The starting design is an antibody Fv of 237 residues, aimed at a T9SS type A sorting domain-containing protein from a candidate division WOR-3 bacterium. It has no reliably predicted position on that target. Every structure and outcome here is computed, not measured.

Target: MPPEIYPNPAKTYCAIRLLPTADRQSALGGLKIFNVSGKLIKEVALTGTDREIKISLKGINPGIYFLRLGTETKKFLVVKKGSHPI

Starting design: VH: QVQLQESGPGLVKPSETLSLTCTVSGYSISDGGHWGWIRQPPGKGLEWIGSIDGSERTDYNPSLKTRVTISVDTSKNQFSLKLSSVTAADTAVYYCARVPFSEKGDYIIPNNAFDIWGQGTMVTVSS VL: QSALTQPPSASGSPGQSVTISCTGTSSDIYYYDSFSWYQQHPGKAPKLMIYEVSKRPSGVPDRFSGSKSGNTASLTVSGLQAEDEADYYCSSVNSKDNYVFGGGTKLTVL

Here is the predicted structure of the unmutated complex.
Amino acid sequence: MPPEIYPNPAKTYCAIRLLPTADRQSALGGLKIFNVSGKLIKEVALTGTDREIKISLKGINPGIYFLRLGTETKKFLVVKKGSHPI
Amino acid sequence: QVQLQESGPGLVKPSETLSLTCTVSGYSISDGGHWGWIRQPPGKGLEWIGSIDGSERTDYNPSLKTRVTISVDTSKNQFSLKLSSVTAADTAVYYCARVPFSEKGDYIIPNNAFDIWGQGTMVTVSS
Amino acid sequence: QSALTQPPSASGSPGQSVTISCTGTSSDIYYYDSFSWYQQHPGKAPKLMIYEVSKRPSGVPDRFSGSKSGNTASLTVSGLQAEDEADYYCSSVNSKDNYVFGGGTKLTVL
């Protein structure tokens, strides 16, 4: 099964499931999130031994983003969660 | 503290649908991780039935997949099991259980183990 | 039929050490930091003793230890006590994101 980003649309986090063989090698290069302008927004160093990774989107504005893992790139949408006391 | 509690009928007739609910307190199901159903026939070992994550993605034991539906109700903080077309072979203690998150640097992951279990509920399939 | 193979029984005297093995195929254990161990006393729910191969949850004594080599995980119980008499199950996550359990090992303290 190829990696998927969920939830999509995302609010406060995104998660990605890693395939044991292919994604393990890709995860050694880390995980990056870019905005539509190609600006690096977040970079996460990974070990590549995990099946699922949850990443905080705290401080990330609503919009379209791209998650890159090795050579794989996946588009996802961030939407605003309704607020209670912040 | 996180607690899980199974509820549902203890007796189900053959060919009917077994239906159980797990009520979760002290933790939001929508925060990720996995929420599982495991069963144990009397005198036998543990068998994973299936699981659901906070995004409602399900995984099912292939041997049961055609008969199993697991769902979540985030407004009630509950997840549920339906097992259709039951037979005497489905008589077992049914457990719900949680796979929690572990922190790993700038991210969190499920630790792939069931750390908190409900007390279990016996379901007997009998005429 | 269990996806992970455990001996059906194990035994030791108080104060001794016992090791319980758990062996899977490559497809049963592709996420290899996923081995876990559960203790189950009669009539009770399973209790997590070891996760991620060798980690102990809070409250589990350090006489319970876990390891792996290749496709085989091991649970070692040292300093055996009477309350360690129970059924023990290993578990892992396979390449299809399914949780799989071993058939269980009945540990007897002699």

Residues are numbered sequentially along each chain. Each round alters the best design so far, called the reference.

## Round 1

Glutamate goes in place of light-chain Val93, in CDR-L3, which has no dependable contacts. The variant is predicted to be a worse binder than the reference. Its placement is also uncertain, so contacts cannot explain why.

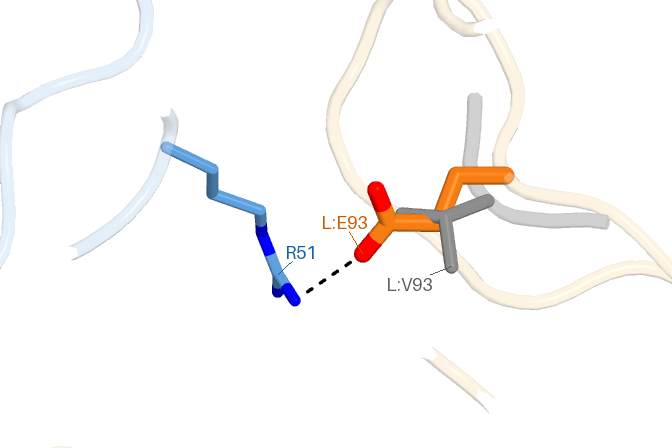
Glutamate in place of light-chain Val93 near target Arg51, with the old binder laid onto the new pose (old side chain gray, new orange, target blue). In every panel, a dashed line is a polar contact in that particular model; a bond that most other predictions lack is treated as absent in the text.

## Round 2

Tyrosine goes in place of heavy-chain Asn112, in CDR-H3, likewise without known partners. The change weakens predicted binding. The complex remains unsettled, leaving the cause unclear.

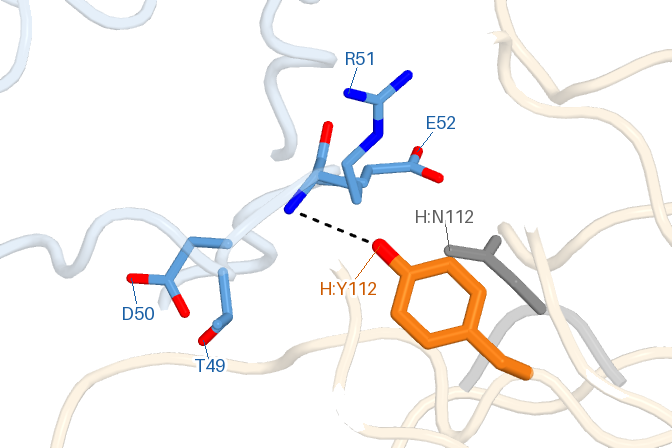
Tyrosine in place of heavy-chain Asn112, with target Thr49, Asp50, Arg51 and Glu52.

## Round 3

Arginine goes in place of heavy-chain Pro110, another CDR-H3 residue with no established contacts. The variant gains predicted affinity and becomes the reference.

A defined pose appears. The arginine lies against target Glu52, forming a salt bridge and a backbone-to-backbone hydrogen bond. Proline lacks both a charge and a backbone NH, so either feature may help, apparently outweighing repulsion from nearby target Arg17 and Arg51.

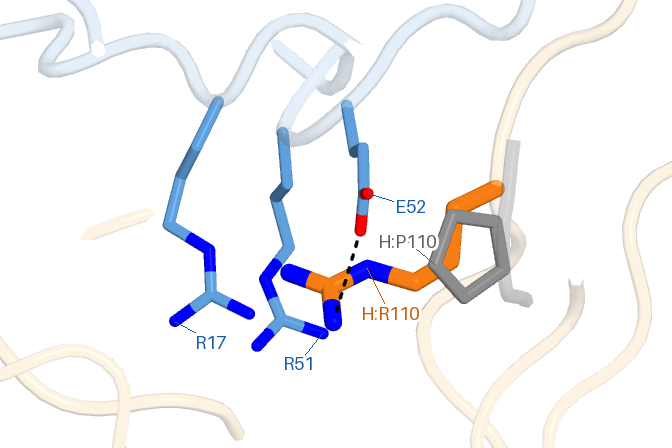
Arginine in place of heavy-chain Pro110, with target Arg17, Arg51 and Glu52.

## Round 4

Threonine goes in place of light-chain Asp97, in CDR-L3, which forms salt bridges with target Arg17 and Arg51. The model makes this a worse binder than the reference. The pose becomes uncertain, plausibly because neutral threonine cannot offset that cluster of positive charge.

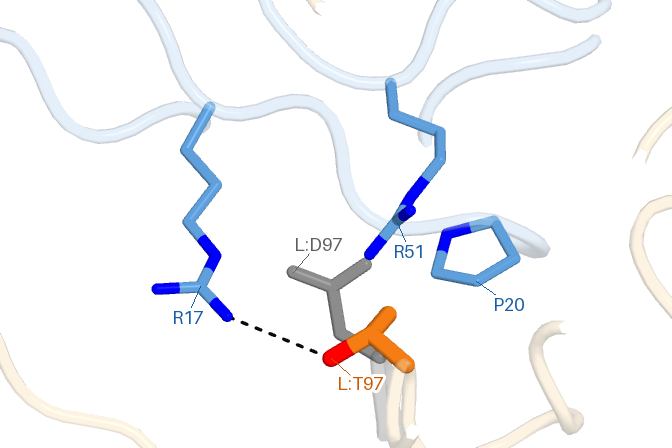
Threonine in place of light-chain Asp97, with target Arg17, Pro20 and Arg51.

## Round 5

Glycine goes in place of heavy-chain Ser55, in CDR-H2, which rests against target Tyr6. This has essentially no effect on predicted binding, and the reference stays. Glycine only grazes the ring, and nearby contacts shift both ways, suggesting that serine contributes little.

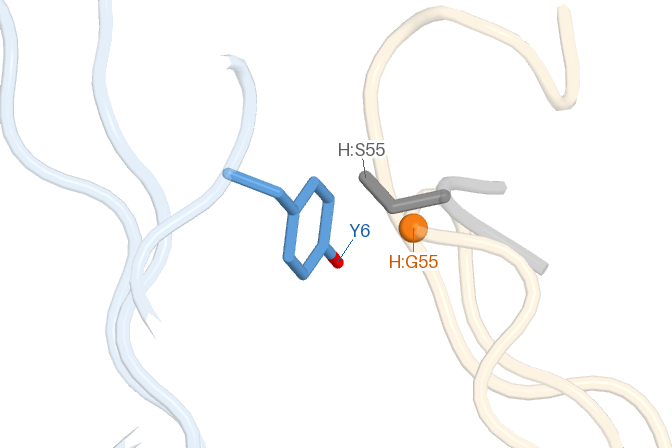
Glycine in place of heavy-chain Ser55 beside target Tyr6, with the old binder laid onto the new pose.

## Round 6

Tyrosine goes in place of heavy-chain Phe101, in CDR-H3, which lies against target Glu52 and Lys54. The variant loses predicted affinity. No reliable pose remains; perhaps the added hydroxyl finds neither room nor a partner.

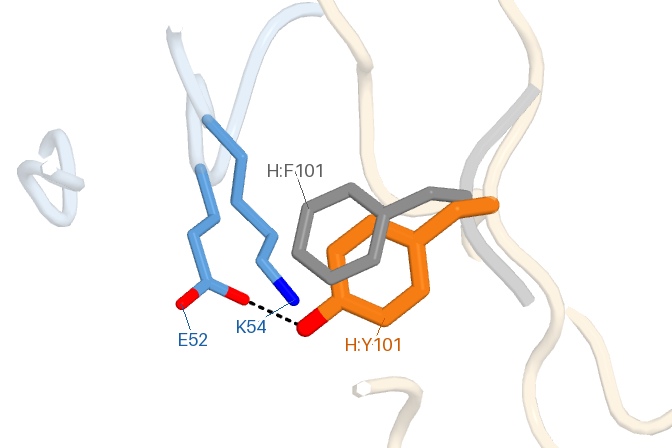
Tyrosine in place of heavy-chain Phe101, with target Glu52 and Lys54.

## Round 7

CDR-H2 takes lysine in place of heavy-chain Gly54, which has no steady contact, and asparagine in place of heavy-chain Asp59, which pairs with target Arg17. CDR-L1 takes lysine in place of light-chain Tyr31, which touches target Pro20 and Arg51.

The variant is predicted to be a far worse binder than the reference. Its pose is unresolved. Removing an acid and adding two bases near target arginines is a plausible cause, but no change can be singled out.

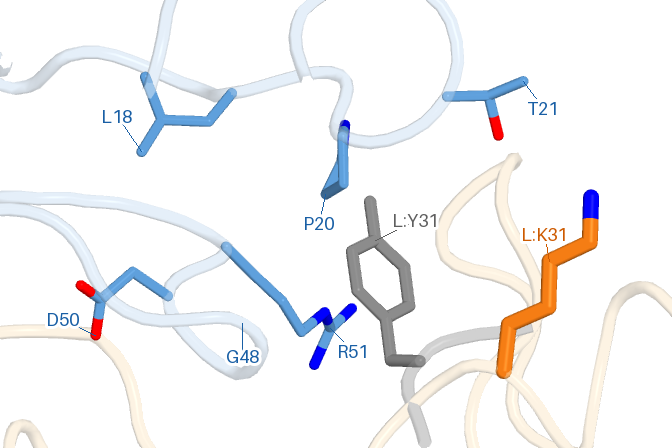
Lysine in place of light-chain Tyr31 near target Pro20 and Arg51, with the variant laid onto the earlier design's pose.

## Round 8

Phenylalanine goes in place of heavy-chain Gly32, in CDR-H1, which just brushes target Tyr13. Predicted binding is about unchanged, so the reference stays.

The ring meets target Tyr6, Tyr13, Ala15 and Glu52 through Lys54, and its backbone hydrogen-bonds to target Tyr13. However, heavy-chain Asp31, Asp53 and Arg57 lose contacts, which may cancel the benefit of the added packing.

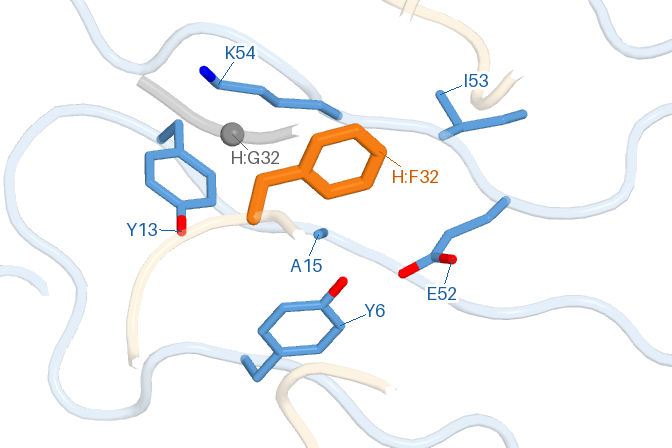
Phenylalanine in place of heavy-chain Gly32, with target Tyr6, Tyr13, Ala15, Glu52, Ile53 and Lys54.

## Round 9

Tryptophan goes in place of heavy-chain Ile108, in CDR-H3, which touches target Lys54 and shares a backbone hydrogen bond with it. The variant gains greatly in predicted affinity and becomes the reference.

Tryptophan keeps both interactions and reaches target Ser56. Heavy-chain Asp106 gains a salt bridge to target Lys42 and a backbone bond to target Ser56, while heavy-chain Tyr107 meets target Ile55. The broad ring probably seats the loop along this strand, outweighing lost bonds to target Glu4 and Glu52.

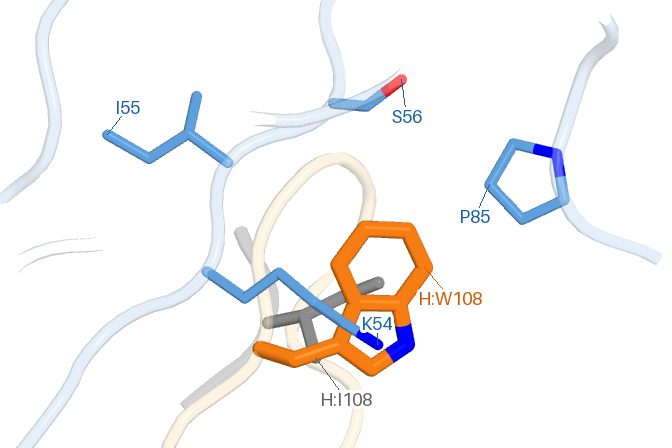
Tryptophan in place of heavy-chain Ile108, with target Lys54, Ile55 and Ser56.

## Round 10

Aspartate goes in place of heavy-chain Ser55, the CDR-H2 residue against target Tyr6. The variant is predicted to be a better binder than the reference and replaces it.

Aspartate hydrogen-bonds to target Tyr13, and heavy-chain His34 regains a hydrogen bond to target Glu52. These links may explain the gain, although heavy-chain Asp31 and light-chain Asp97 lose bonds to target Lys54 and Arg17, respectively.

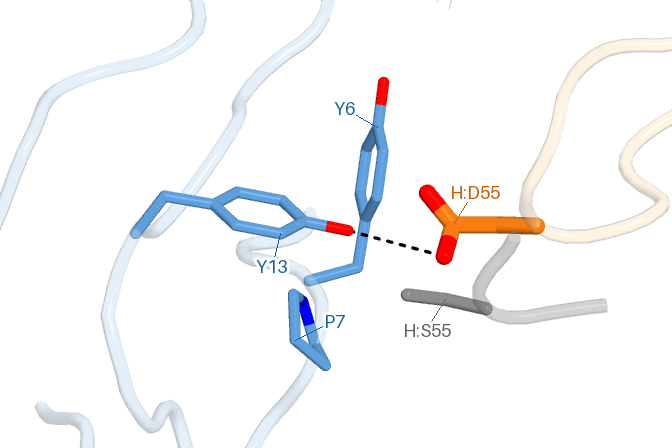
Aspartate in place of heavy-chain Ser55, with target Tyr6, Pro7 and Tyr13.

## Round 11

Glutamate goes in place of light-chain Ser95, in CDR-L3, which skims target Pro20. The change has no clear effect on predicted binding and is not kept. Glutamate touches just as lightly and finds no charged partner, as might be expected at the interface's edge.

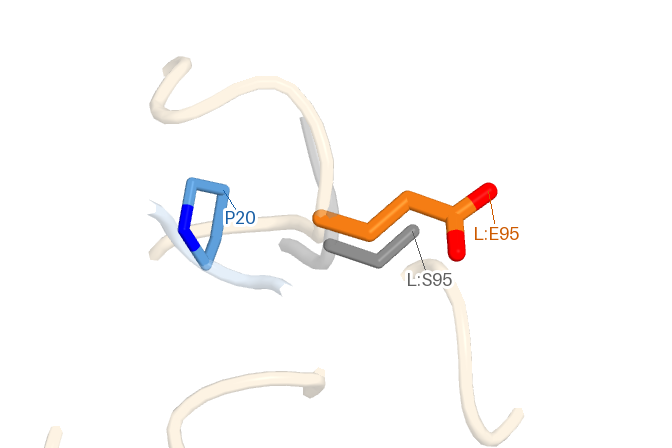
Glutamate in place of light-chain Ser95, with target Pro20.

## Round 12

Lysine goes in place of heavy-chain Arg110, which binds target Glu52 and lies against target Arg51. Histidine goes in place of light-chain Tyr32 (CDR-L1) and arginine in place of light-chain Ser95; the old residues graze target Thr49 and Pro20, respectively. The variant loses predicted affinity.

Lysine retains the bonds to target Glu52 but not the packing on target Arg51. Histidine has no steady partner, and the new arginine only brushes target Pro20 and Thr21. Lost packing may matter, but the changes cannot be separated.

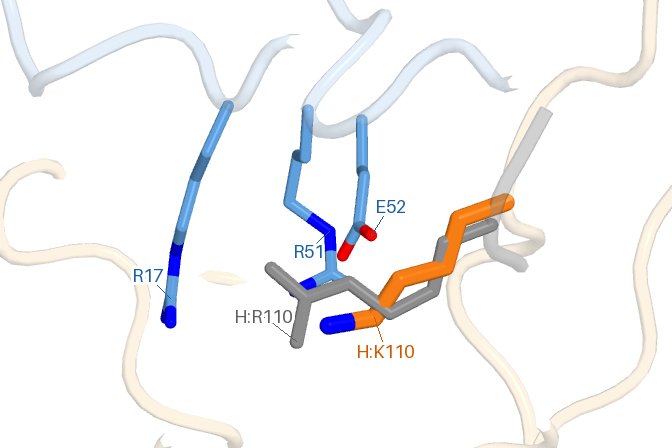
Lysine in place of heavy-chain Arg110, with target Arg17, Arg51 and Glu52.

## Round 13

Tyrosine goes in place of heavy-chain Gly32, now grazing target Lys54, and arginine in place of heavy-chain Asp55, which hydrogen-bonds to target Tyr13. Arginine also replaces light-chain Tyr99, in CDR-L3, which packs against and hydrogen-bonds to target Arg51. The variant is predicted to be a better binder than the reference, and all three changes carry forward.

The new tyrosine lies against target Tyr6, Tyr13, Ala15 and Glu52, hydrogen-bonding to the glutamate as phenylalanine's ring could not. Heavy-chain Arg55 rests on target Tyr6 and forms a salt bridge with target Glu4. Light-chain Arg99 has no steady contact, though the backbone of light-chain Asn94 now bonds to target Arg51. The heavy-chain contacts offer a likely explanation, but no change is tested alone.

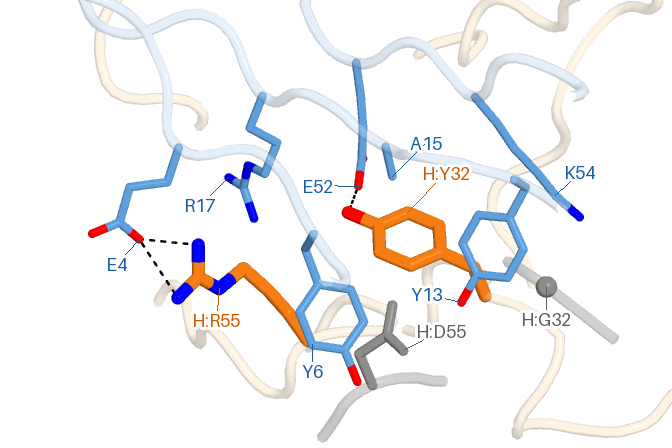
Tyrosine in place of heavy-chain Gly32 and arginine in place of heavy-chain Asp55, with target Glu4, Tyr6, Tyr13, Ala15 and Glu52.

## Round 14

Threonine goes in place of heavy-chain Ser30, in CDR-H1, which brushes target Tyr13. Predicted binding hardly moves, and the reference stays. The contact remains marginal, so the extra methyl probably has little to press against.

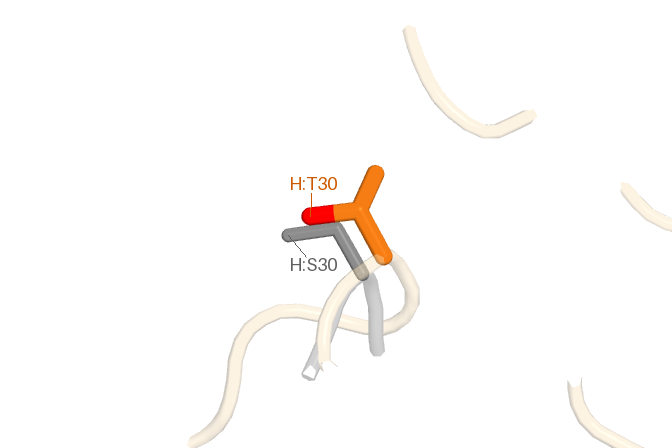
Threonine in place of heavy-chain Ser30, with no target residue close enough to draw.

## Round 15

Isoleucine goes in place of heavy-chain Trp108, which covers target Lys54 and Ser56. The variant loses a great deal of predicted affinity. Even with the later changes present, the pose becomes unreliable, supporting the idea that the large ring anchors CDR-H3.

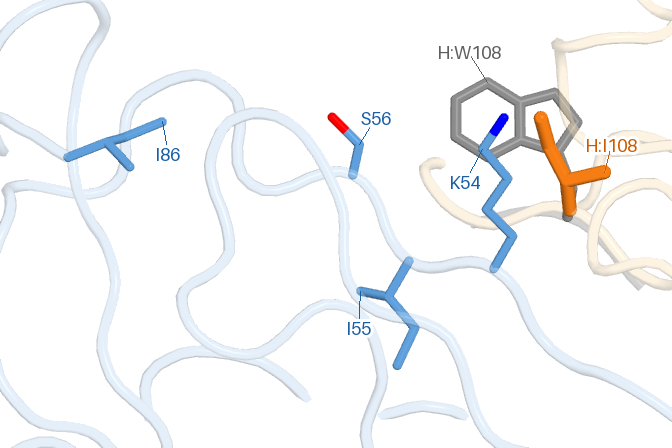
Isoleucine in place of heavy-chain Trp108, with target Lys54, Ile55 and Ser56.

## Round 16

Alanine goes in place of light-chain Ser95, which lightly touches target Pro20 and Arg51. The variant is predicted to be about as good a binder as the reference, which stays. Alanine settles against target Pro20, but this small nonpolar contact seems to add little.

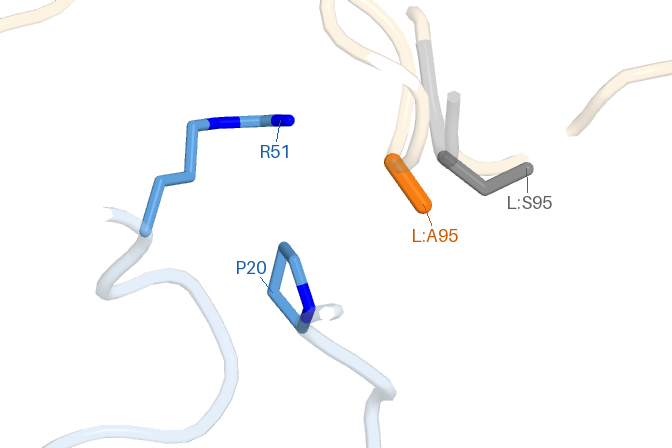
Alanine in place of light-chain Ser95, with target Pro20 and Arg51.

## Round 17

Glutamate goes in place of heavy-chain Asp53 (CDR-H2), arginine in place of light-chain Asp97, and tyrosine in place of light-chain Asn94. Both aspartates form salt bridges with target Arg17, the first lying close to target Glu52, while the asparagine's backbone bonds to target Arg51.

Together the changes greatly weaken predicted binding. The model no longer places the binder reliably. Reversing a charge beside target Arg17 is a reasonable suspect, consistent with round 4, though the other changes may contribute.

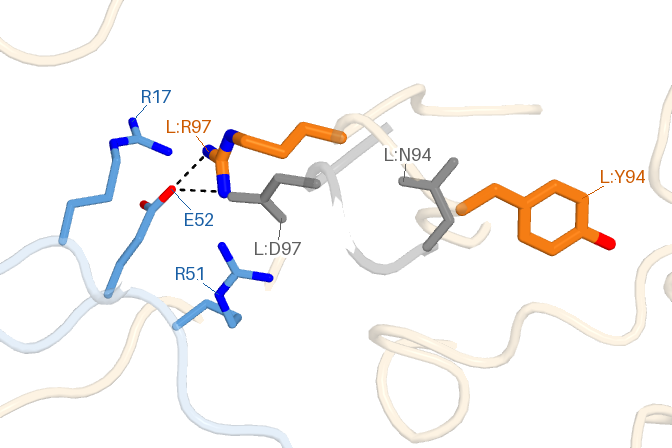
Arginine in place of light-chain Asp97 and tyrosine in place of light-chain Asn94, with target Arg17, Arg51 and Glu52.

## What the predictions favor

The best design is the one from round 13, with a well-defined modelled interface and far better predicted binding than the start. It carries heavy-chain Tyr32, Arg55, Trp108 and Arg110, plus light-chain Arg99.

Final design: VH: QVQLQESGPGLVKPSETLSLTCTVSGYSISDYGHWGWIRQPPGKGLEWIGSIDGRERTDYNPSLKTRVTISVDTSKNQFSLKLSSVTAADTAVYYCARVPFSEKGDYWIRNNAFDIWGQGTMVTVSS VL: QSALTQPPSASGSPGQSVTISCTGTSSDIYYYDSFSWYQQHPGKAPKLMIYEVSKRPSGVPDRFSGSKSGNTASLTVSGLQAEDEADYYCSSVNSKDNRVFGGGTKLTVL

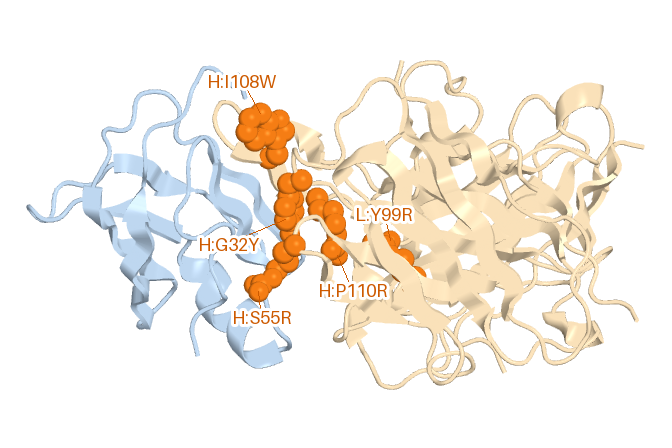
The whole final complex, with the target pale blue, the binder pale orange and side chains that differ from the start as orange spheres.

Above all, the predictions favor a CDR-H3 that follows the target strand from Glu52 to Ser56, held by backbone hydrogen bonds from heavy-chain Asp106, Trp108 and Arg110. The best-supported side chains are tryptophan at heavy-chain 108, over target Lys54 and Ser56, and arginine at heavy-chain 110, paired with target Glu52. Heavy-chain 101 does better with phenylalanine than tyrosine.

Around that core, they favor acids facing the target's bases: heavy-chain Asp53 and Asp59 and light-chain Asp97 at target Arg17, heavy-chain Asp106 at target Lys42, and light-chain Asp33 at target Arg24. Of these, only Asp97 is tested alone. Near target Glu4, Tyr6 and Tyr13, heavy-chain 55 seems to benefit from a side chain that makes a polar bond. Arginine there and tyrosine at heavy-chain 32 are supported only as part of a combination.

The predictions argue against shrinking heavy-chain Trp108 and against removing or reversing the negative charge around target Arg17 and Arg51. They offer little reward for the changes tried at the rim, at heavy-chain 30 and light-chain 95, or for added packing that costs neighboring contacts.